# Antibody variants against a FaeA-like protein

The target is a FaeA-like protein from Erwiniaceae: MRDNCIKNAKRKISVDKVIRAINEFFEESGSNNASSISASTRDIANRSELSIYNARHILIKLEQEGVITSFKKENSKSLYWNKTGAFKG

The starting antibody Fv, with heavy (HC) and light (LC) chains each numbered sequentially: VH: QVQLVQSGAEVKKPGSSVKVSCKASGYTLDSLNASWVRQAPGQGLEYLGIIFTLLEKTNYNEKFKGRVTITADKSTSTAYMELSSLRSEDTAVYYCARFIVKRGAYEGAMYVWGQGTMVTVSS VL: DVVMTQSPLSLPVTLGQPASISCRSSQSLLHSNGKTYLYWFQQRPGQSPRRLIYEVSNRDSGVPDRFSGSGSGTDFTLKISRVEAEDVGVYYCMQELNGTMTFGQGTKLEIK

Predicted starting complex, target first:
């Protein structure tokens, strides 16, 4: 199943891009006010150079694994994400 | 009730490899994580690494990077830890452990533990 | 690399008396999300480790309320208000910072 091997390799690359985007977002933001900072799905998609759809798919899997968590901010239609202790920086 | 059942004790020669299995029994739809910890006789606990099975992502303790490989088979709910180039100081009990994700909430590492697998490395 | 230092390493205690175990980290364990991922584990003789406490002070289900955890930053304490015979074993603190975990050396609690 060579097509499955190629899909798995592309997925792994995309997961690494999302993880790197999360790291970069919180490193750039964390020097100011860590407790109020969170990343939207669009923030992560832009930094990872992925579509919002692909980024959201990966973020949902990361949440299912327990490494990030999501929430909605008051008066916002976007999902926001924060790291848990299981997230490797 | 989740239980982690590990494979049986092993006796290995220096320079060989060992592969320990850890099967989750009991039902859960939460995270499919597995971490590995070892304990040499009379010594403390030492973290080896973790696999996140849904993402096929592994993180290793740098001390063991290059000698340890952690894998998983989602269809059998089984994780594996392989340690290569064995030395006598690798003689230890090897544990697997996992955490539970409750309704998307992370409540800390290493909540459920396997029974341990003794690996003895001797010539 | 975060180093976890426990004291004492050996703790003989009379039944019914309190016990206190200290754990110190080489750097702050405060996570960027505002939580502190400091754990305590108990290992009874011949058994696997059992998690007692997560996030400094939260007792897991089935852990007696005579166990309590406290601390912040770099200094943490596990207390047993009245030691019972079943408390014999080795106690480990553990830190989790950025997905990397380190245990203290362990504290052996014995009844004298």
């Amino acid at each position: 199943m060579r097509d499955n091997c190629i899909k798995n390799a592309k997925r792994k690359i995309s997961v690494d891009k999302v993880i790197r985007a999360i790291n970069e977002f919180f490193e750039e933001s964390g020097s100011n006010n860590a407790s109020s900072i969170s990343a939207s799905t669009r923030d992560i998609a832009n930094r990872s150079e992925l579509s919002i759809y692909n980024a959201r798919h990966i973020l949902i899997k990361l949440e299912q694994e327990g490494v990030i968590t999501s929430f909605k901010k008051e008066n916002s239609k976007s999902l926001y994400w924060n790291k848990t202790g299981a997230f490797k920086g | 009730q989740v239980q982690l059942v590990q494979s049986g004790a092993e006796v290995k020669k220096p320079g060989s490899s060992v592969k320990v299995s850890c099967k989750a029994s009991g039902y859960t739809l939460d995270s499919l994580n597995a971490s590995w910890v070892r304990q040499a006789p009379g010594q403390g606990l030492e973290y080896l690494g973790i696999i996140f099975t849904l993402l096929e992502k592994t993180n290793y303790n740098e001390k063991f990077k290059g000698r340890v490989t952690i894998t998983a088979d989602k269809s059998t709910s089984t994780a594996y830890m392989e340690l290569s180039s064995l030395r006598s100081e690798d003689t230890a009990v090897y544990y697997c452990a996992r955490f539970i994700v409750k309704r998307g909430a992370y409540e800390g590492a290493m909540y459920v533990w396997g029974q341990g697998t003794m690996v003895t490395v001797s010539s | 690399d975060v180093v976890m230092t426990q004291s004492p390493l050996s703790l003989p205690v009379t039944l019914g008396q309190p016990a206190s175990i200290s754990c110190r980290s080489s750097q702050s364990l405060l996570h960027s999300n505002g939580k502190t991922y400091l754990y305590w584990f108990q290992q009874r003789p011949g058994q696997s480790p059992r998690r007692l406490i997560y996030e400094v002070s939260n007792r897991d289900s089935g852990v007696p309320d005579r166990f309590s955890g406290s601390g912040s930053g770099t200094d943490f304490t596990l207390k047993i208000s009245r030691v019972e015979a079943e408390d014999v074993g080795v106690y480990y603190c553990m830190q989790e910072l950025n997905g990397t975990m380190t245990f203290g050396q362990g504290t052996k609690l014995e009844i004298k």

Every structure and binding outcome here is a model's prediction, not a measurement.

## LC M101Y

LC M101Y is predicted to be favorable for binding. The methionine, in CDR-L3, makes no steady target contact, and the tyrosine only grazes target A86. HC F99 now packs against that alanine, while LC E96 loses a hydrogen bond to its backbone, so the benefit may be indirect. This candidate becomes the current lead.

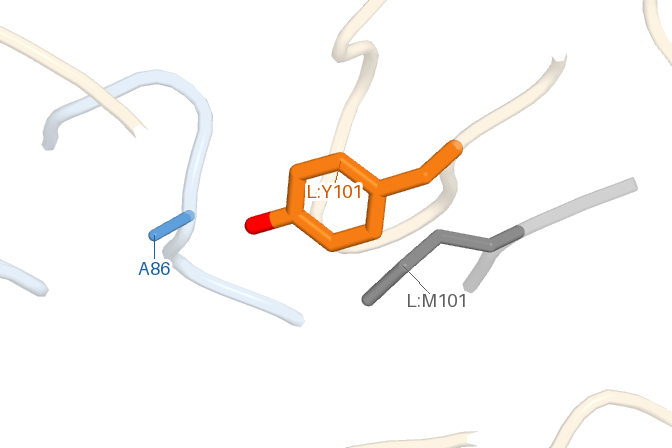
LC M101Y beside target A86, with the old side chain gray, the new one orange and the target blue. Only one of the repeated predictions is pictured each time, with dashes for its possible hydrogen bonds; the description keeps to bonds found in a majority of the models.

## HC F52L and HC Y106Q

The computed effect of HC F52L with HC Y106Q is unfavorable. In CDR-H2, leucine keeps the phenylalanine's contact with target E65 but loses target V67. In CDR-H3, glutamine still lies against target G66 and T84, adding a hydrogen bond to the glycine's backbone. That bond apparently cannot offset the removal of two aromatic rings.

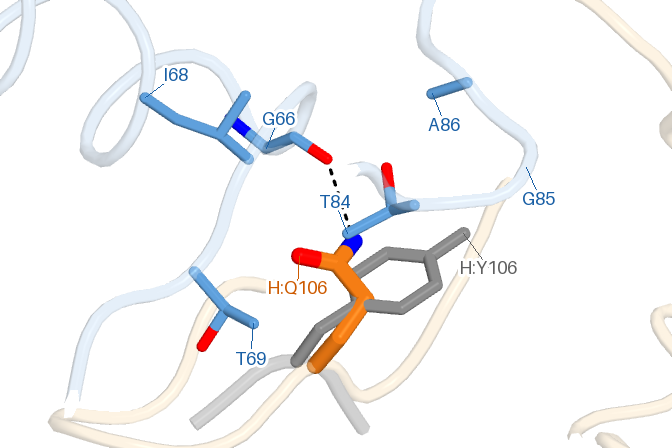
HC Y106Q with target G66, T84 and nearby residues.

## HC T53I

With HC T53I, predicted binding stays about where it was. Both residues hydrogen-bond to target E65 through the CDR-H2 backbone, which probably explains why the side-chain swap matters little. The current lead keeps threonine.

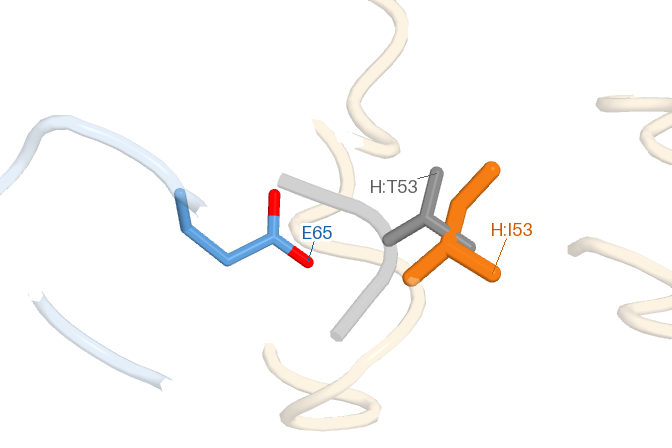
HC T53I beside target E65.

## HC D30N

The HC D30N mutant is expected to bind much as the current lead does. Charged or neutral, this CDR-H1 residue only brushes target Q64. HC S31 gains contacts with target Q64 and E65, while HC K74 comes near the similarly positive target R11, and these shifts may cancel. The mutation is not kept.

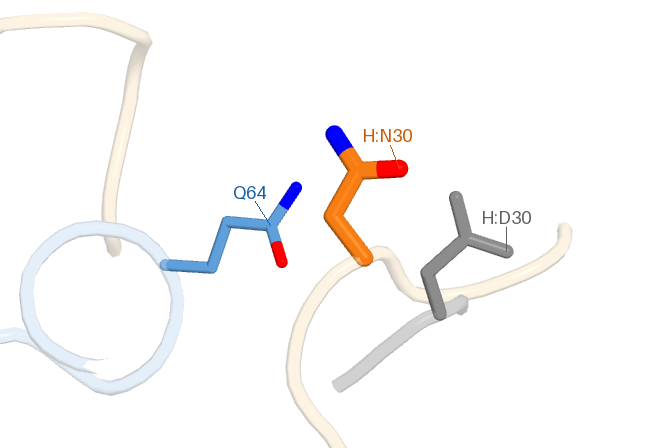
HC D30N beside target Q64.

## HC F52N and LC Y37K

HC F52N with LC Y37K is modelled as a strongly affinity-reducing change. In the current lead, the phenylalanine rests against target E65 and V67, and the CDR-L1 tyrosine against target T84 and G85. The candidate cannot be placed reliably, so its contacts are unknown. Losing flat packing surfaces is a plausible cause, but neither mutation can be singled out.

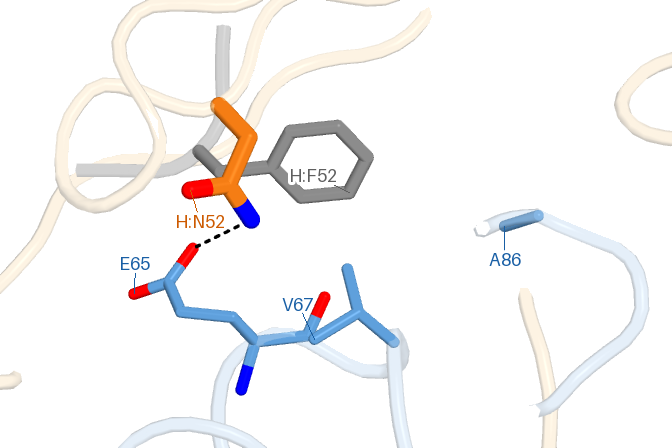
HC F52N with target E65, V67 and A86.

## LC S32T and LC G99E

LC S32T with LC G99E is predicted to be highly unfavorable for binding. The CDR-L1 serine only skims target A34, S35 and K83, whereas the CDR-L3 glycine forms a backbone-to-backbone hydrogen bond with target G85. No trustworthy complex emerges for the candidate. Such a close backbone approach may leave no room for glutamate, though the threonine could also contribute.

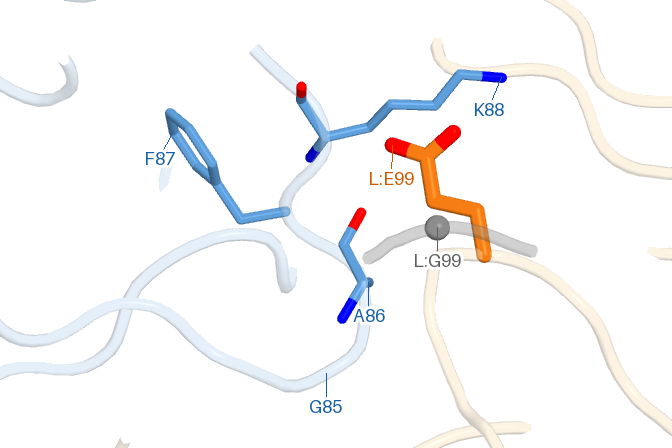
LC G99E with target G85, A86, F87 and K88.

## HC F99T and LC Y37Q

For HC F99T with LC Y37Q, the computed effect on binding is unfavorable. Threonine in CDR-H3 gives up the phenylalanine's packing against target A86. Glutamine keeps target G85 but loses target T84, against which LC H31 also stops packing. New hydrogen bonds from the HC to target Q64 and E65 seem not to compensate.

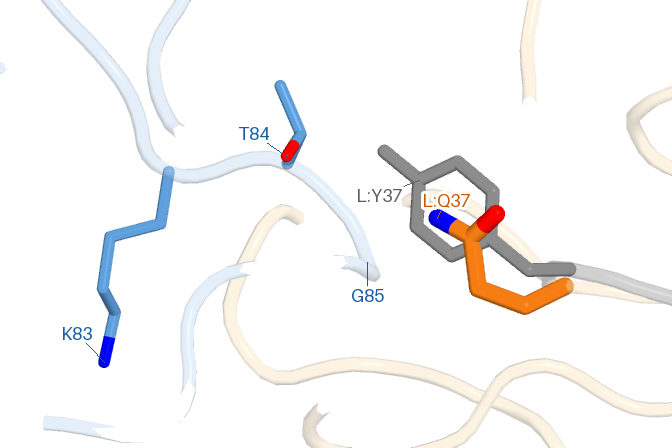
LC Y37Q with target K83, T84 and G85.

## HC S31D and HC G104P

When it comes to HC S31D with HC G104P, predicted binding gets much worse. The CDR-H1 serine hydrogen-bonds to target E65; aspartate instead puts a negative charge beside that glutamate, although it gains a salt bridge with target K61. In CDR-H3, glycine lightly touches target E63 and T69, and proline only the former. Charge repulsion, a constrained loop or both could be responsible.

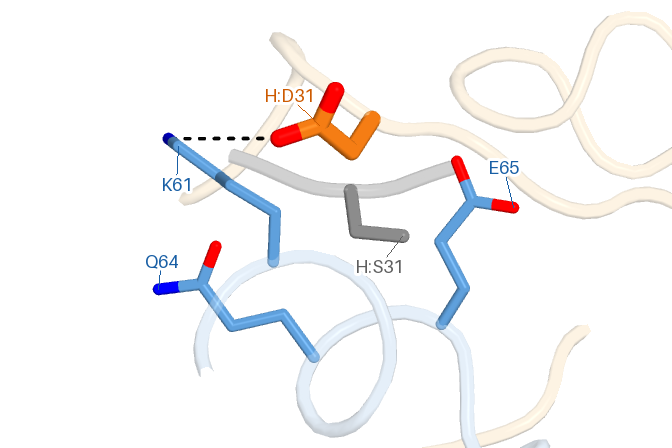
HC S31D with target K61, Q64 and E65.

## HC F99D and LC H31D

The candidate carrying HC F99D and LC H31D is expected to bind far less avidly than the current lead. It gives up a phenylalanine lying against target A86 and a CDR-L1 histidine that contacts target K83 and T84, hydrogen-bonding to the latter's backbone. Its own placement is uncertain. Burying carboxylates where rings used to sit would probably be costly, since they must shed water.

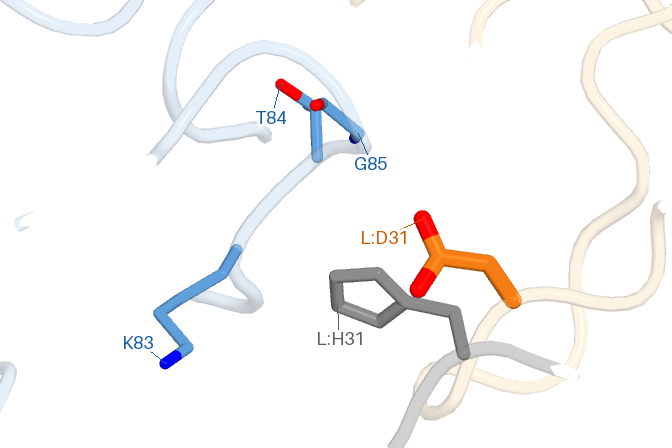
LC H31D with target K83, T84 and G85.

## HC Y106F and LC L97F

HC Y106F with LC L97F sharply reduces predicted affinity. At HC 106, packing against target G66 and T84 disappears, while either residue at LC 97, in CDR-L3, merely grazes target G85. CDR-H2 contacts rearrange too. The missing hydroxyl or the added LC bulk may shift the pose, and this pair cannot distinguish them.

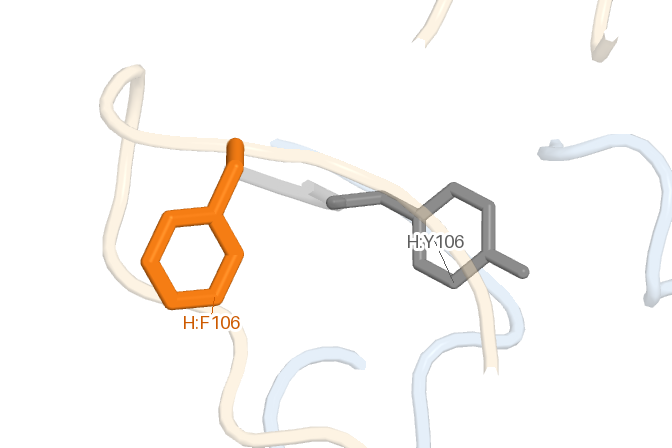
HC Y106F, with the old binder laid onto the new pose and no target residue close enough to draw.

## HC Y106W

HC Y106W is predicted to be unfavorable for binding. Tryptophan retains the contact with target G66 but loses target T84. Because this mutation comes alone, it shows a preference for tyrosine here, perhaps because the larger ring cannot fit against both residues at once.

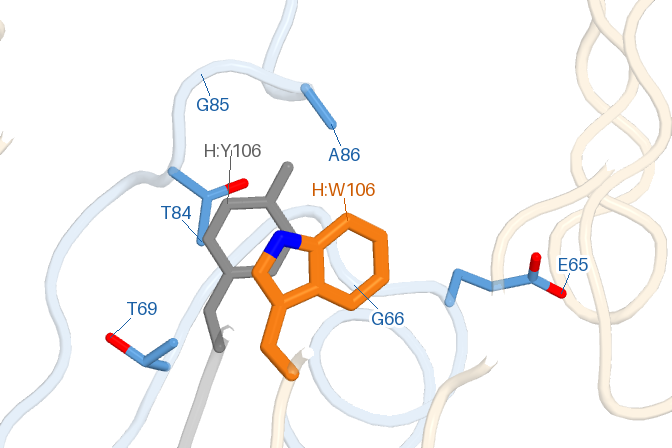
HC Y106W with target G66, T84 and their neighbors.

## HC S31G and HC F99N

The computed effect of HC S31G with HC F99N is roughly neutral. Glycine loses the serine's hydrogen bond to target E65, and asparagine loses the packing against target A86. The contacts do not explain this tolerance, but it suggests that neither original side chain is essential. The current lead stands.

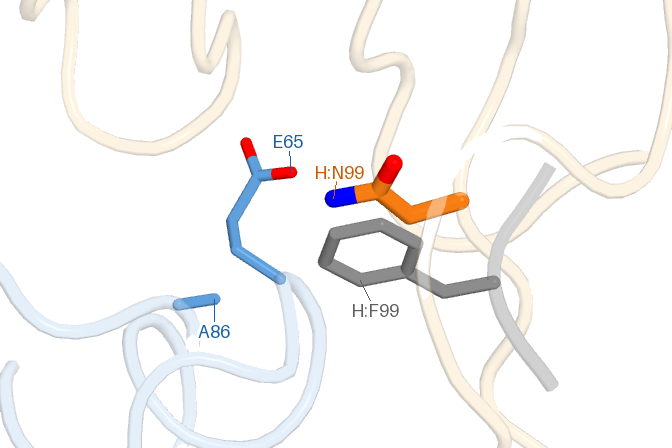
HC F99N with target E65 and A86.

## HC L55N and HC Y111G

With HC L55N and HC Y111G, predicted binding gets better. In CDR-H2, leucine lies against target L62 and E65, whereas asparagine meets target V15 and hydrogen-bonds to target D16, a carboxylate well suited to its amide. HC L54 picks up target V15 and L62, although it loses target Q64 and LC H31 loses some packing.

HC 111, in CDR-H3, has no steady target contact before or after, but could act indirectly, so the credit belongs to the pair. Both mutations enter the current lead.

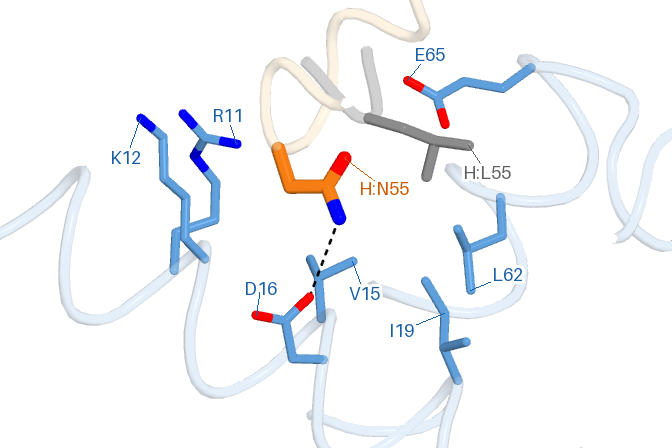
HC L55N with target V15, D16, L62, E65 and nearby residues.

## LC Y37D and LC G99D

The mutant with LC Y37D and LC G99D is expected to bind much more weakly than the current lead. The tyrosine covers target T84 and G85, and the glycine bonds to the backbone of target G85. The candidate has no dependable pose, but two carboxylates seem a poor match for these uncharged loop residues.

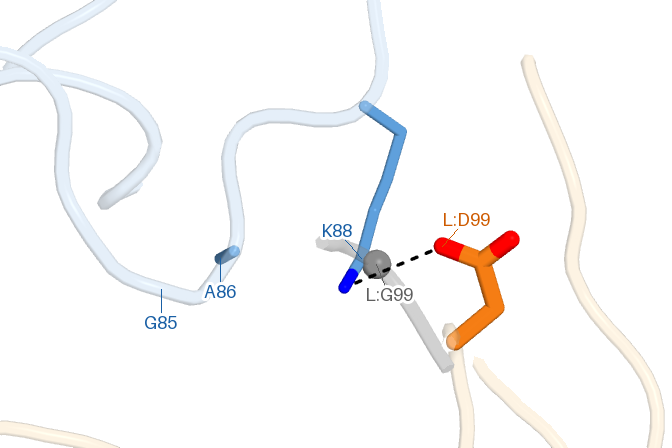
LC G99D with target G85, A86 and K88.

## HC K57R and HC G104Y

HC K57R with HC G104Y is modelled as an affinity-enhancing change. The CDR-H2 lysine has no steady contact in the current lead, but arginine lies against target I19 and forms a salt bridge with target E65. Tyrosine preserves the glycine's backbone hydrogen bond to target E63 and adds packing against target S70. Either gain could matter, and both mutations join the current lead.

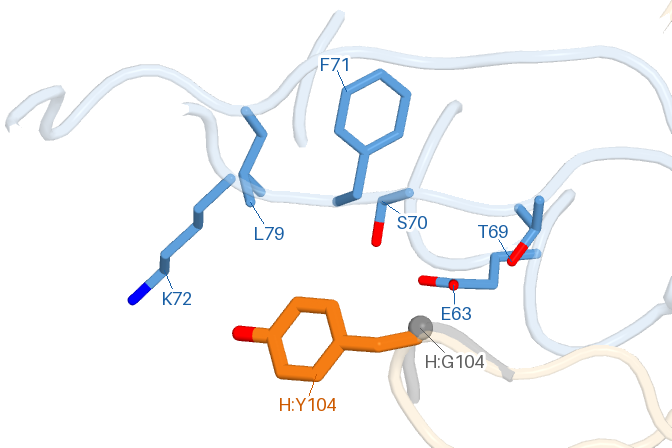
HC G104Y with target E63, S70 and surrounding residues.

## HC Y104R and HC Y106E

HC Y104R with HC Y106E is predicted to be unfavorable for binding. Arginine loses the contacts with target E63 and S70. Glutamate trades packing against target G66 and T84 for glancing contact with target T69 and T84. Flexible, charged side chains appear to cover this surface less well than rings do.

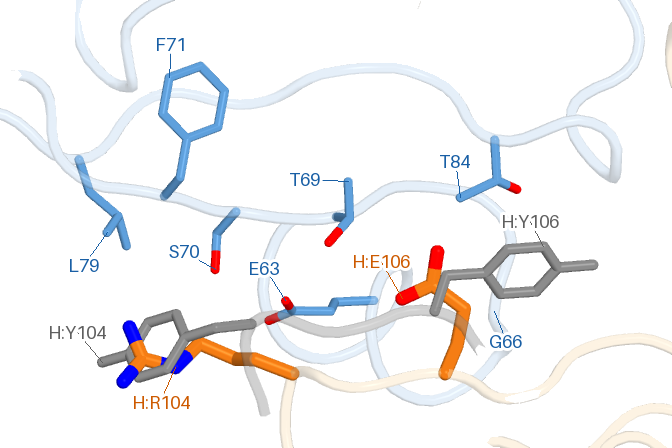
HC Y104R and HC Y106E with target residues including E63, G66, S70 and T84.

## The best design

The best design carries LC M101Y together with HC L55N, K57R, G104Y and Y111G. It is predicted to bind far better than the start, with a confidently modelled interface.

Its sequence: VH: QVQLVQSGAEVKKPGSSVKVSCKASGYTLDSLNASWVRQAPGQGLEYLGIIFTLNERTNYNEKFKGRVTITADKSTSTAYMELSSLRSEDTAVYYCARFIVKRYAYEGAMGVWGQGTMVTVSS VL: DVVMTQSPLSLPVTLGQPASISCRSSQSLLHSNGKTYLYWFQQRPGQSPRRLIYEVSNRDSGVPDRFSGSGSGTDFTLKISRVEAEDVGVYYCMQELNGTYTFGQGTKLEIK

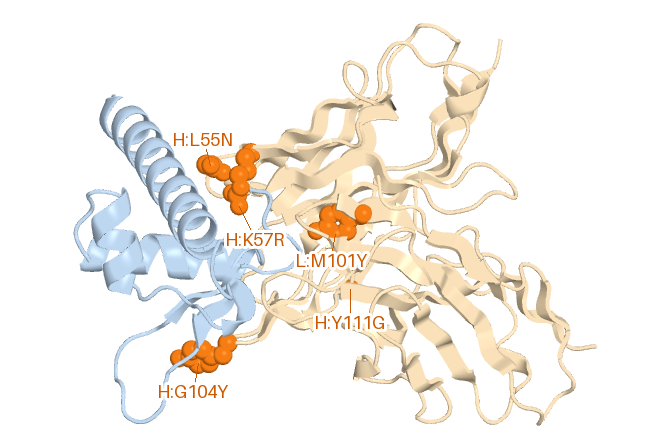
The final complex, with the target pale blue, the binder pale orange and side chains that differ from the start as orange spheres.

## What this target wants from a binder

The predictions favor an HC that surrounds target Q64 to V67. HC F52 supplies an aromatic face, the backbones of HC T53 and L54 hydrogen-bond to target E65, and HC R57 pairs with its charge. Along the neighboring helix, the amide of HC N55 meets target D16 and the acid HC E56 meets target K12. In CDR-H3, tyrosines are favored at HC 104 and 106, against target S70, G66 and T84.

On the LC, the favored arrangement holds the target's K83 to A86 loop with rings at LC H31 and Y37, a glycine at LC 99 for close backbone pairing, and a tyrosine at LC 101. Most of these preferences, on both chains, rest on paired mutations; tyrosine at LC 101 and HC 106 has support from single ones.

The predictions tolerate HC T53I, HC D30N and the HC S31G and F99N pair. They argue against charged replacements at LC 31, 37 and 99, shrinking HC F52, replacing HC Y106 even with another aromatic, and combining an acid at HC 31 with proline at HC 104.